The target is an NTF2 fold immunity protein domain-containing protein from Pseudomonas.

Target sequence: MSPSERLQDFLLKMYEWEVGFHAEKRSDAYRADSEYRTNANEVARKRLVAIFSKSLSMKASVALGSARLDTLGAGQPPEYEQTILTDTEEQLDKATNIQAVRKKGLKQRYRYTVIVERDEPKIDEVSVWRASSEKWERRHAI

Starting minibinder, the first template: HSRRKKRKVMEEGFELLRRYHRLVLEKGWDITKRDILAHLASVLGPEHFEKVKRKLRPYGDALEYLEAALREVEEVLESQ

Predicted complex (target, then binder):
């Protein structure tokens, strides 16, 4: 699996999670029943943990994942509906940087850093482009 | 040159925020303060961003927050 394929898989899985949980939060059962809501939140959290475990490095899972696991944020338009900028792929010594841009809404430009960890490509860092300052700023959540 | 580029970034950022506002009204999209703040941080630079962020703090309602953000960015542009 290439770094680009890892990123594509991660974005797809996060998008599916986001769209699915957004729809769940709008269901009658979720709105009306607190026990259902608690269980649905736990299922959503476990699915997100599984995505992170597969796609993020150990460092990134700890450093980037906790905020999203606490909030379980999932809205419209989906954050993870992104276009990978294939012409931005940059191979470095021990990492690959790949940029993507959010398709809808307030369109942020991201840079994903992919490393090899235990023979698998893993996302290790995410940065956002600060246009006014003309620099990449590292994110602390995913 | 540097100031001109930064102003262009702010102008484009303002126009995107205006389009976003229109789409929120038309499509019923969620408004997240985090996304608005990330956009403002990107397009305003640190000094303007911190000032605007403080001015936005009292707005609890998400649509009012977005509309205040539009006014504040426009004010920054007009003060330049």

Nothing here was measured: the structures and all effects on binding are a model's predictions.

Round 1 combines R34→F and H39→F in the binder's second helix and is computed to be strongly unfavorable. R34 forms a salt bridge with target E79, whereas the uncharged F34 finds no lasting partner. F39 still rests against target L106, but binder S42 loses hydrogen bonds to the target backbone. Either substitution could be responsible.

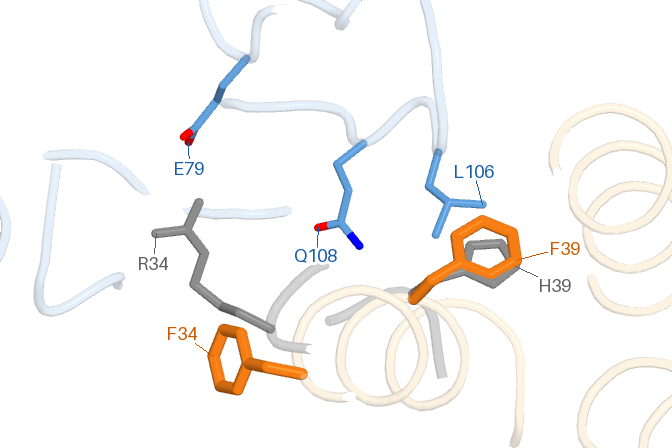
R34→F and H39→F near target E79, L106 and Q108, with old side chains gray, new ones orange and target residues blue. Each close-up shows one of several predicted models, with close polar atoms joined by dashes; only those that persist from model to model count as bonds in the text.

In round 2, W29→F with I36→E is computed to be highly unfavorable. Binder loop residue W29 lies against target Q76, P77, K104 and G105, while I36 in helix 2 grazes target L106. The variant cannot be placed reliably. A smaller ring may cover that surface poorly, and a charge may be unwelcome beside leucine.

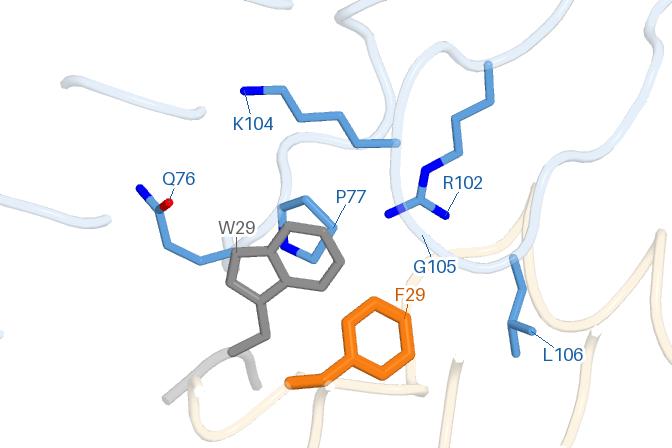
W29→F laid onto the template's pose, with target Q76, P77, K104 and G105.

Round 3 pairs H39→F with K51→R, and the computed effect is strongly unfavorable. Position 51, in helix 3, makes no stable target contact with either side chain. F39 keeps the packing against target L106, yet binder S42 again loses a hydrogen bond to the backbone of target A131, while gaining one to S132. Histidine may offer something beyond a flat ring.

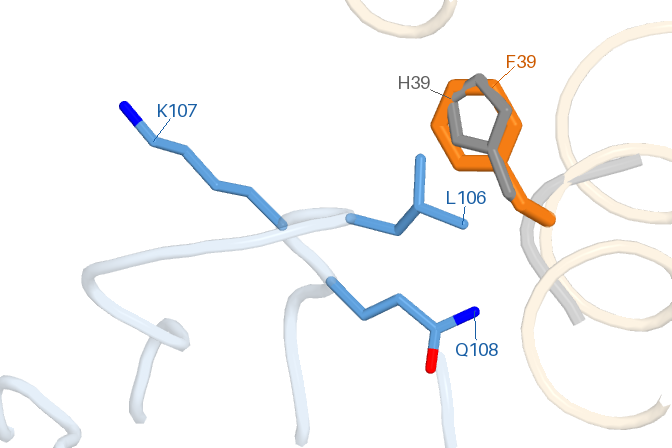
H39→F beside target L106, K107 and Q108.

R34→L alone, in round 4, is computed to be very unfavorable. Leucine cannot replace arginine's salt bridge to target E79, and no dependable binding pose emerges. That charge pair apparently outweighs any repulsion between binder R34 and nearby target R68.

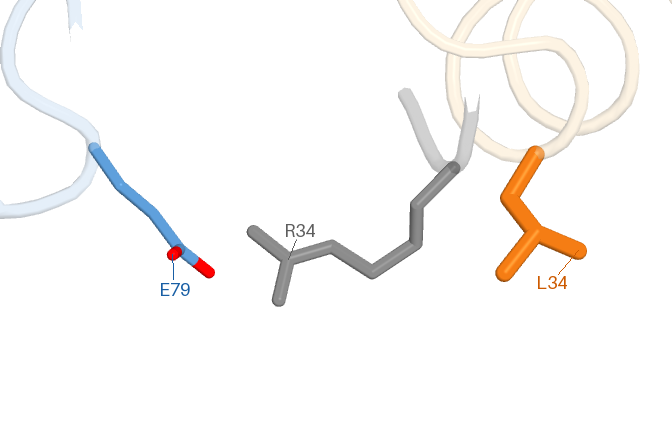
R34→L with target E79.

Round 5 introduces L16→E and D30→H, which together are computed to be unfavorable. In helix 1, position 16 trades packing against target L106 for a hydrogen bond to the backbone of target K107. In the loop, H30 meets target H22 and keeps the main-chain bond with target Q76, but loses the aspartate's additional bond to that backbone. The two effects cannot be separated.

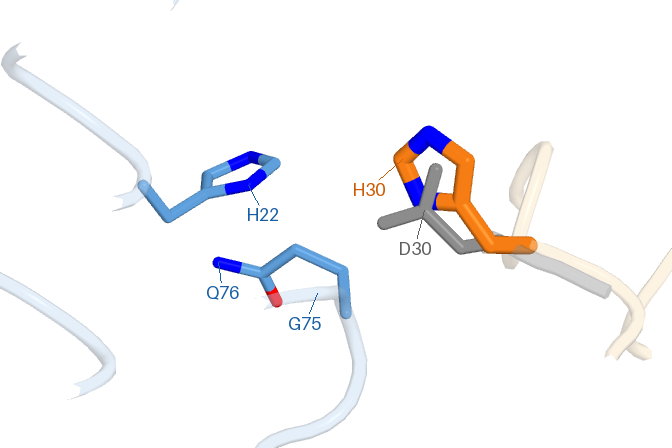
D30→H with target H22, G75 and Q76.

For round 6, the single substitution S42→Q is computed to be strongly unfavorable. From helix 2, serine hydrogen-bonds to the backbone of target W129 and A131, while its own backbone pairs with target A131 and S132. The variant's pose is uncertain. Glutamine is also polar, but probably too long where two main chains approach so closely.

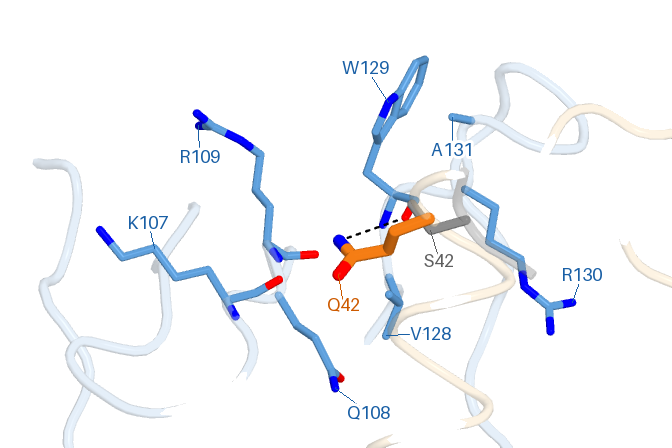
S42→Q among target V128, W129, R130 and A131.

Round 7 makes D30→Y and A38→L, with a markedly unfavorable computed result. In the template, D30 bonds to the backbone of target Q76, and the backbone of A38 bonds to target R130. Larger side chains might crowd these close approaches, although the model gives no trustworthy pose to confirm it.

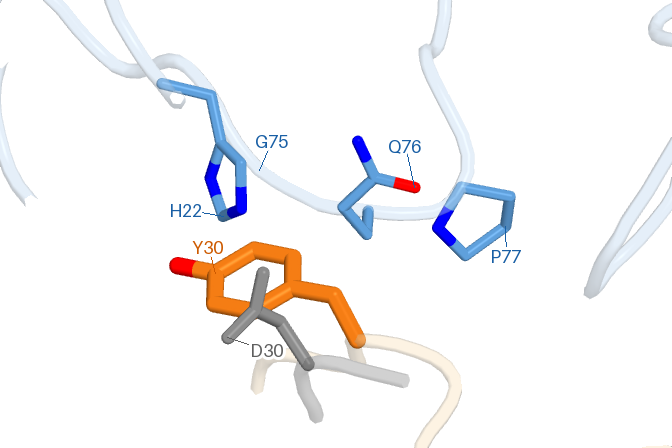
D30→Y laid onto the template's pose, near target H22, G75, Q76 and P77.

V9→L and D30→F, in round 8, are computed to be highly unfavorable. V9 in helix 1 sits against target A131 and S132, where leucine would need more room. Phenylalanine cannot supply the side-chain hydrogen bond that D30 makes to target Q76. With the variant's placement unresolved, both explanations remain inferences.

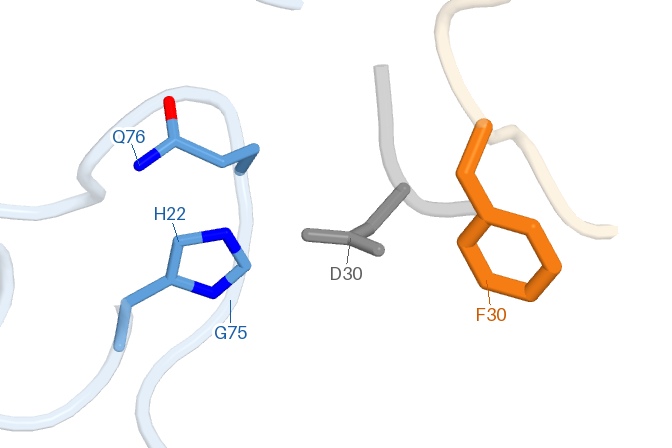
D30→F beside target H22, G75 and Q76.

Round 9 joins V9→T to D35→A and is computed to be strongly unfavorable. Threonine keeps valine's shape but adds polarity at target A131 and S132. Alanine removes the carboxylate through which helix 2 forms a salt bridge with target R102. Either change may explain why the variant has no settled pose.

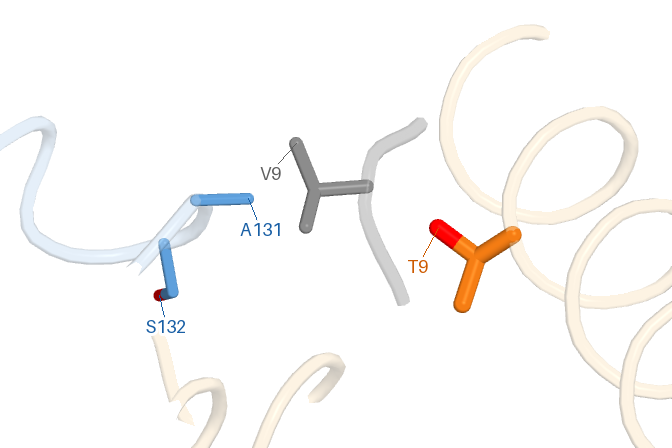
V9→T laid onto the template's pose, with target A131 and S132.

In round 10, H39→F accompanies E50→H, and the pair is computed to be very unfavorable. Binder H39 normally contacts target L106, whereas E50 in helix 3 has no regular partner. The new contacts are uncertain. Three poor variants now share F39, which casts suspicion on it without isolating it.

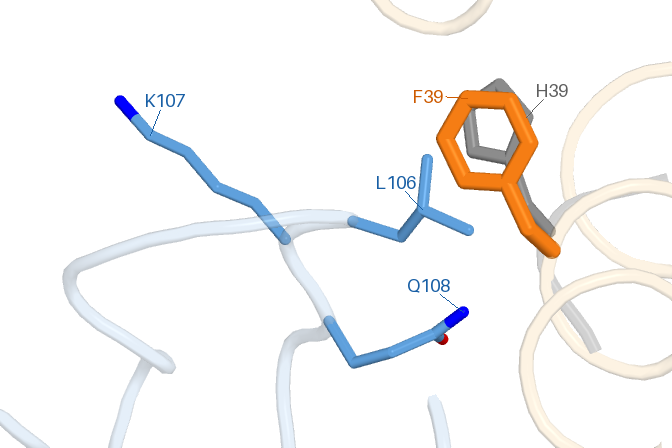
H39→F with target L106, K107 and Q108.

Round 11 changes helix 1 by K6→R and V9→I, for a strongly unfavorable computed outcome. K6 only brushes target S132, while V9 fits against target A131 and S132. Both substitutions conserve chemical character, yet no reliable pose remains. Perhaps this corner has little room for added bulk.

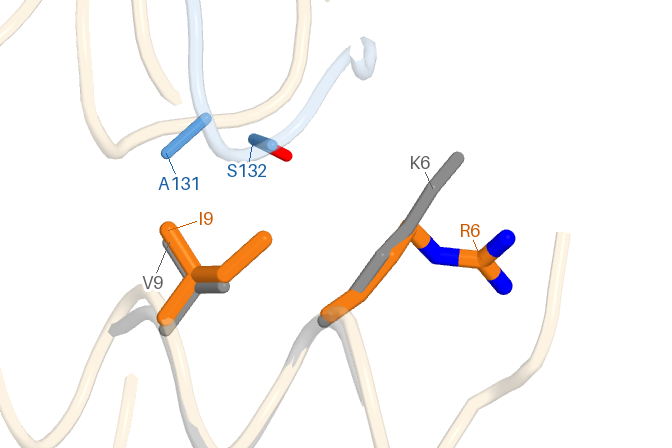
K6→R and V9→I laid onto the template's pose, near target A131 and S132.

K33→R with V73→M, in round 12, is computed to be highly unfavorable. Neither original residue, in helices 2 and 4 respectively, holds a target contact, and the variant cannot be positioned with confidence. The contacts do not explain this result, a warning against assuming that positions outside the interface are harmless.

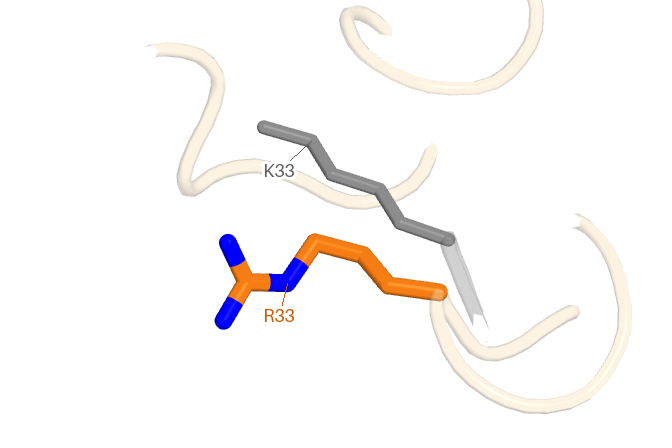
K33→R, with no target residue close enough to draw.

Round 13 alters neighbors in helix 2, S42→W and V43→Y, and is computed to be strongly unfavorable. The hydrogen bonds from S42 to the target backbone disappear, as does the light touch of V43 on target S132. The binder adopts a different pose in which neither ring engages the target, consistent with a need for a small residue at 42.

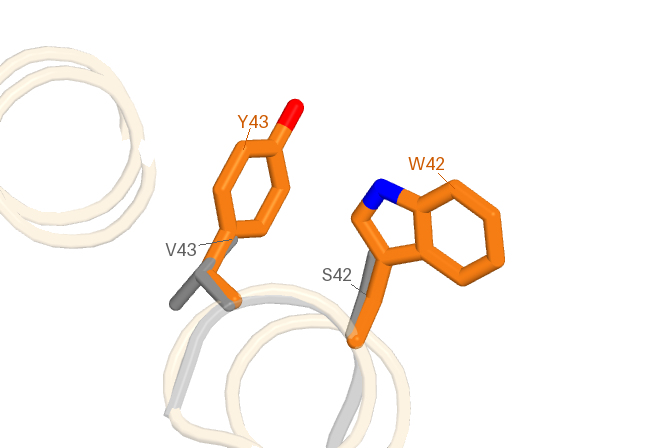
S42→W and V43→Y, with the old binder laid onto the new pose and no target residue near enough to draw.

In round 14, the computed effect of D35→K plus A38→L is very unfavorable. Lysine puts a positive charge where D35 pairs with target R102, so repulsion is plausible. Leucine also adds bulk near target R130. No convincing pose is found, and the starting design remains the template.

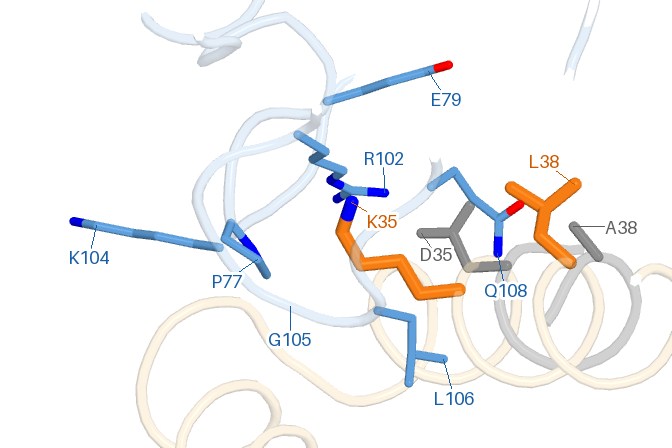
D35→K and A38→L laid onto the template's pose, with target residues including E79, R102 and L106.

Round 15 combines L16→E and A41→W and is computed to be favorable. A41 in helix 2 hardly reaches target R130, but W41 spreads across target V128, R130 and E137, and its backbone bonds to R130. E16 again exchanges packing on target L106 for a bond to the K107 backbone. Elsewhere, binder D30 gains a hydrogen bond to target H22, and binder S42 and L44 gain backbone bonds to target S132, while a few contacts go, including the bond from binder A38 to R130.

A broad indole suits both valine and the long, flat-tipped arginine side chain. Since E16 also appears in the unfavorable round 5, W41 is the likelier contributor, but neither is tested alone. Both enter the template.

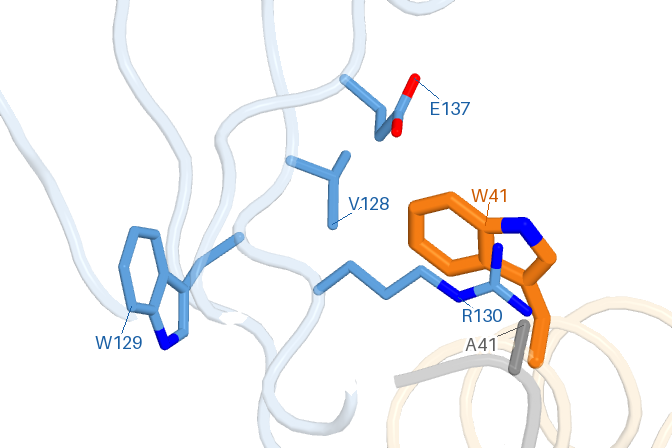
A41→W with target V128, W129, R130 and E137.

H1→L, at the binder's N-terminus, is computed to be favorable in round 16. Neither residue makes a persistent target contact in this comparison, although binder E16 gains packing against target K107. The contacts offer no direct explanation. L1 is carried forward.

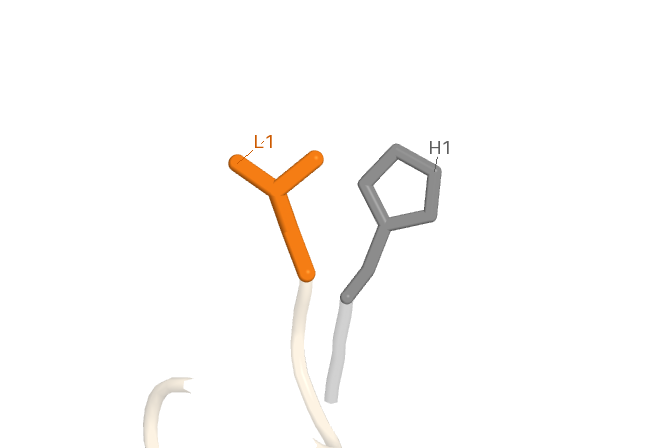
H1→L, with no target residue within drawing range.

Round 17 brings L17→F and G45→P, and the computed result is favorable. F17 in helix 1 meets target L106 as leucine does, perhaps with a broader face. P45, like glycine, only skims target R130 and S132, but may stiffen its loop. Binder E16 and D30 gain packing on target L106 and H22 respectively, D30 rearranges its bonding to target Q76, and binder W29 loses target K104. Both substitutions join the template, their separate shares unknown.

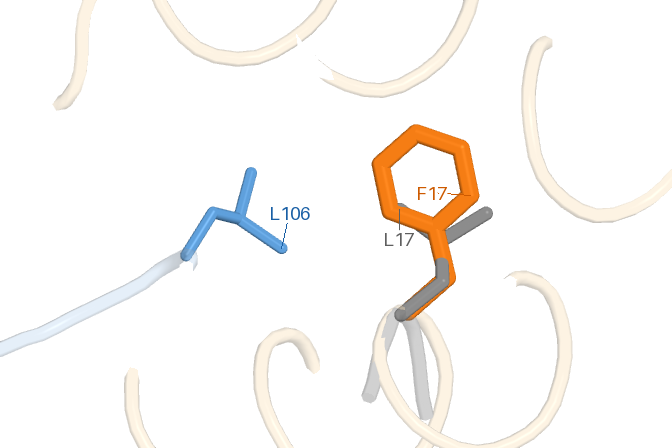
L17→F beside target L106.

In round 18, K5→T is computed to be roughly neutral. Lysine in helix 1 forms a salt bridge with target E134, which the shorter, uncharged threonine scarcely reaches. This charge pair therefore seems to matter less than the one made by binder R34. The template keeps K5.

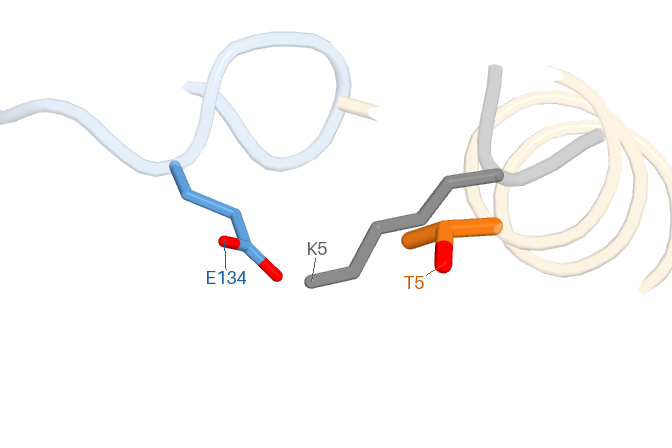
K5→T with target E134.

Round 19 tests V43→T, also computed to be about neutral. These similarly shaped side chains both make only glancing contact with target S132, so the added hydroxyl presumably has little to gain or disturb. V43 stays.

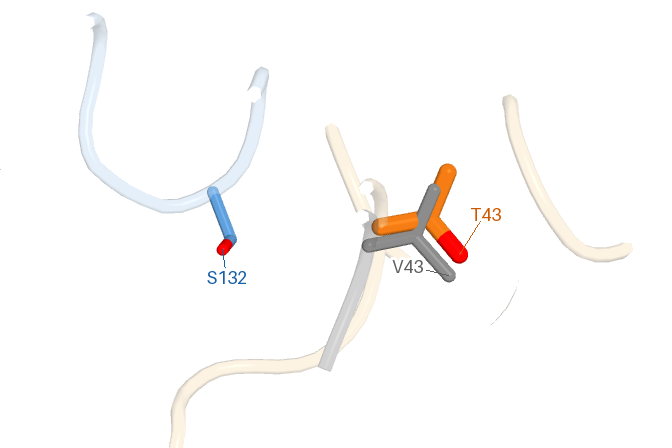
V43→T with target S132.

The best design overall is the template from round 17, carrying H1→L, L16→E, L17→F, A41→W and G45→P. It is computed to be far more favorable than the start, with a confidently predicted interface in which binder L1 now rests against target S132 and E134.

Its sequence: LSRRKKRKVMEEGFEEFRRYHRLVLEKGWDITKRDILAHLWSVLPPEHFEKVKRKLRPYGDALEYLEAALREVEEVLESQ

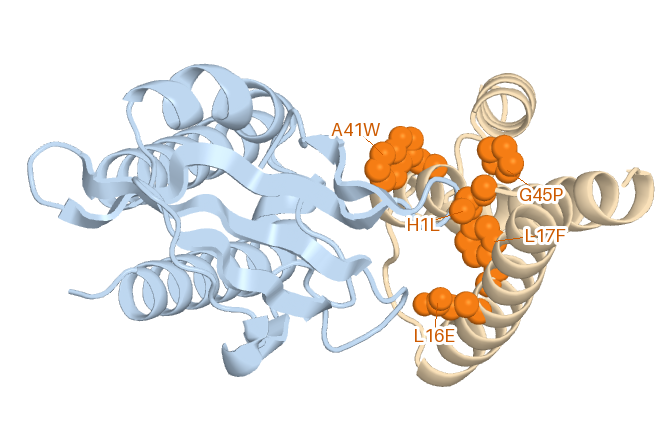
The whole final complex, with the target pale blue, the binder pale orange and side chains that differ from the start as orange spheres.

The predictions favor a binder whose second helix and preceding loop carry much of the interface. That means a positive R34 facing target E79, a small hydrogen-bonding S42 against the target backbone at A131 and S132, and probably a negative D35 facing target R102. Paired substitutions also support large aromatics at binder 41, over target V128, R130 and E137, and at binder 29, over target Q76, P77 and G105, with binder D30 bonding to target H22 and Q76.

Around target L106, the preferred design gathers the rings of binder F17, Y20 and H39, while binder E16 reaches the backbone of target K107 and a compact V9 meets target A131. Binder positions 5 and 43 each tolerate threonine. The predictions argue most directly against enlarging S42 or making position 34 hydrophobic. More tentatively, they discourage removing the acids at 30 and 35, placing phenylalanine at 39 or leucine at 38, and replacing V9.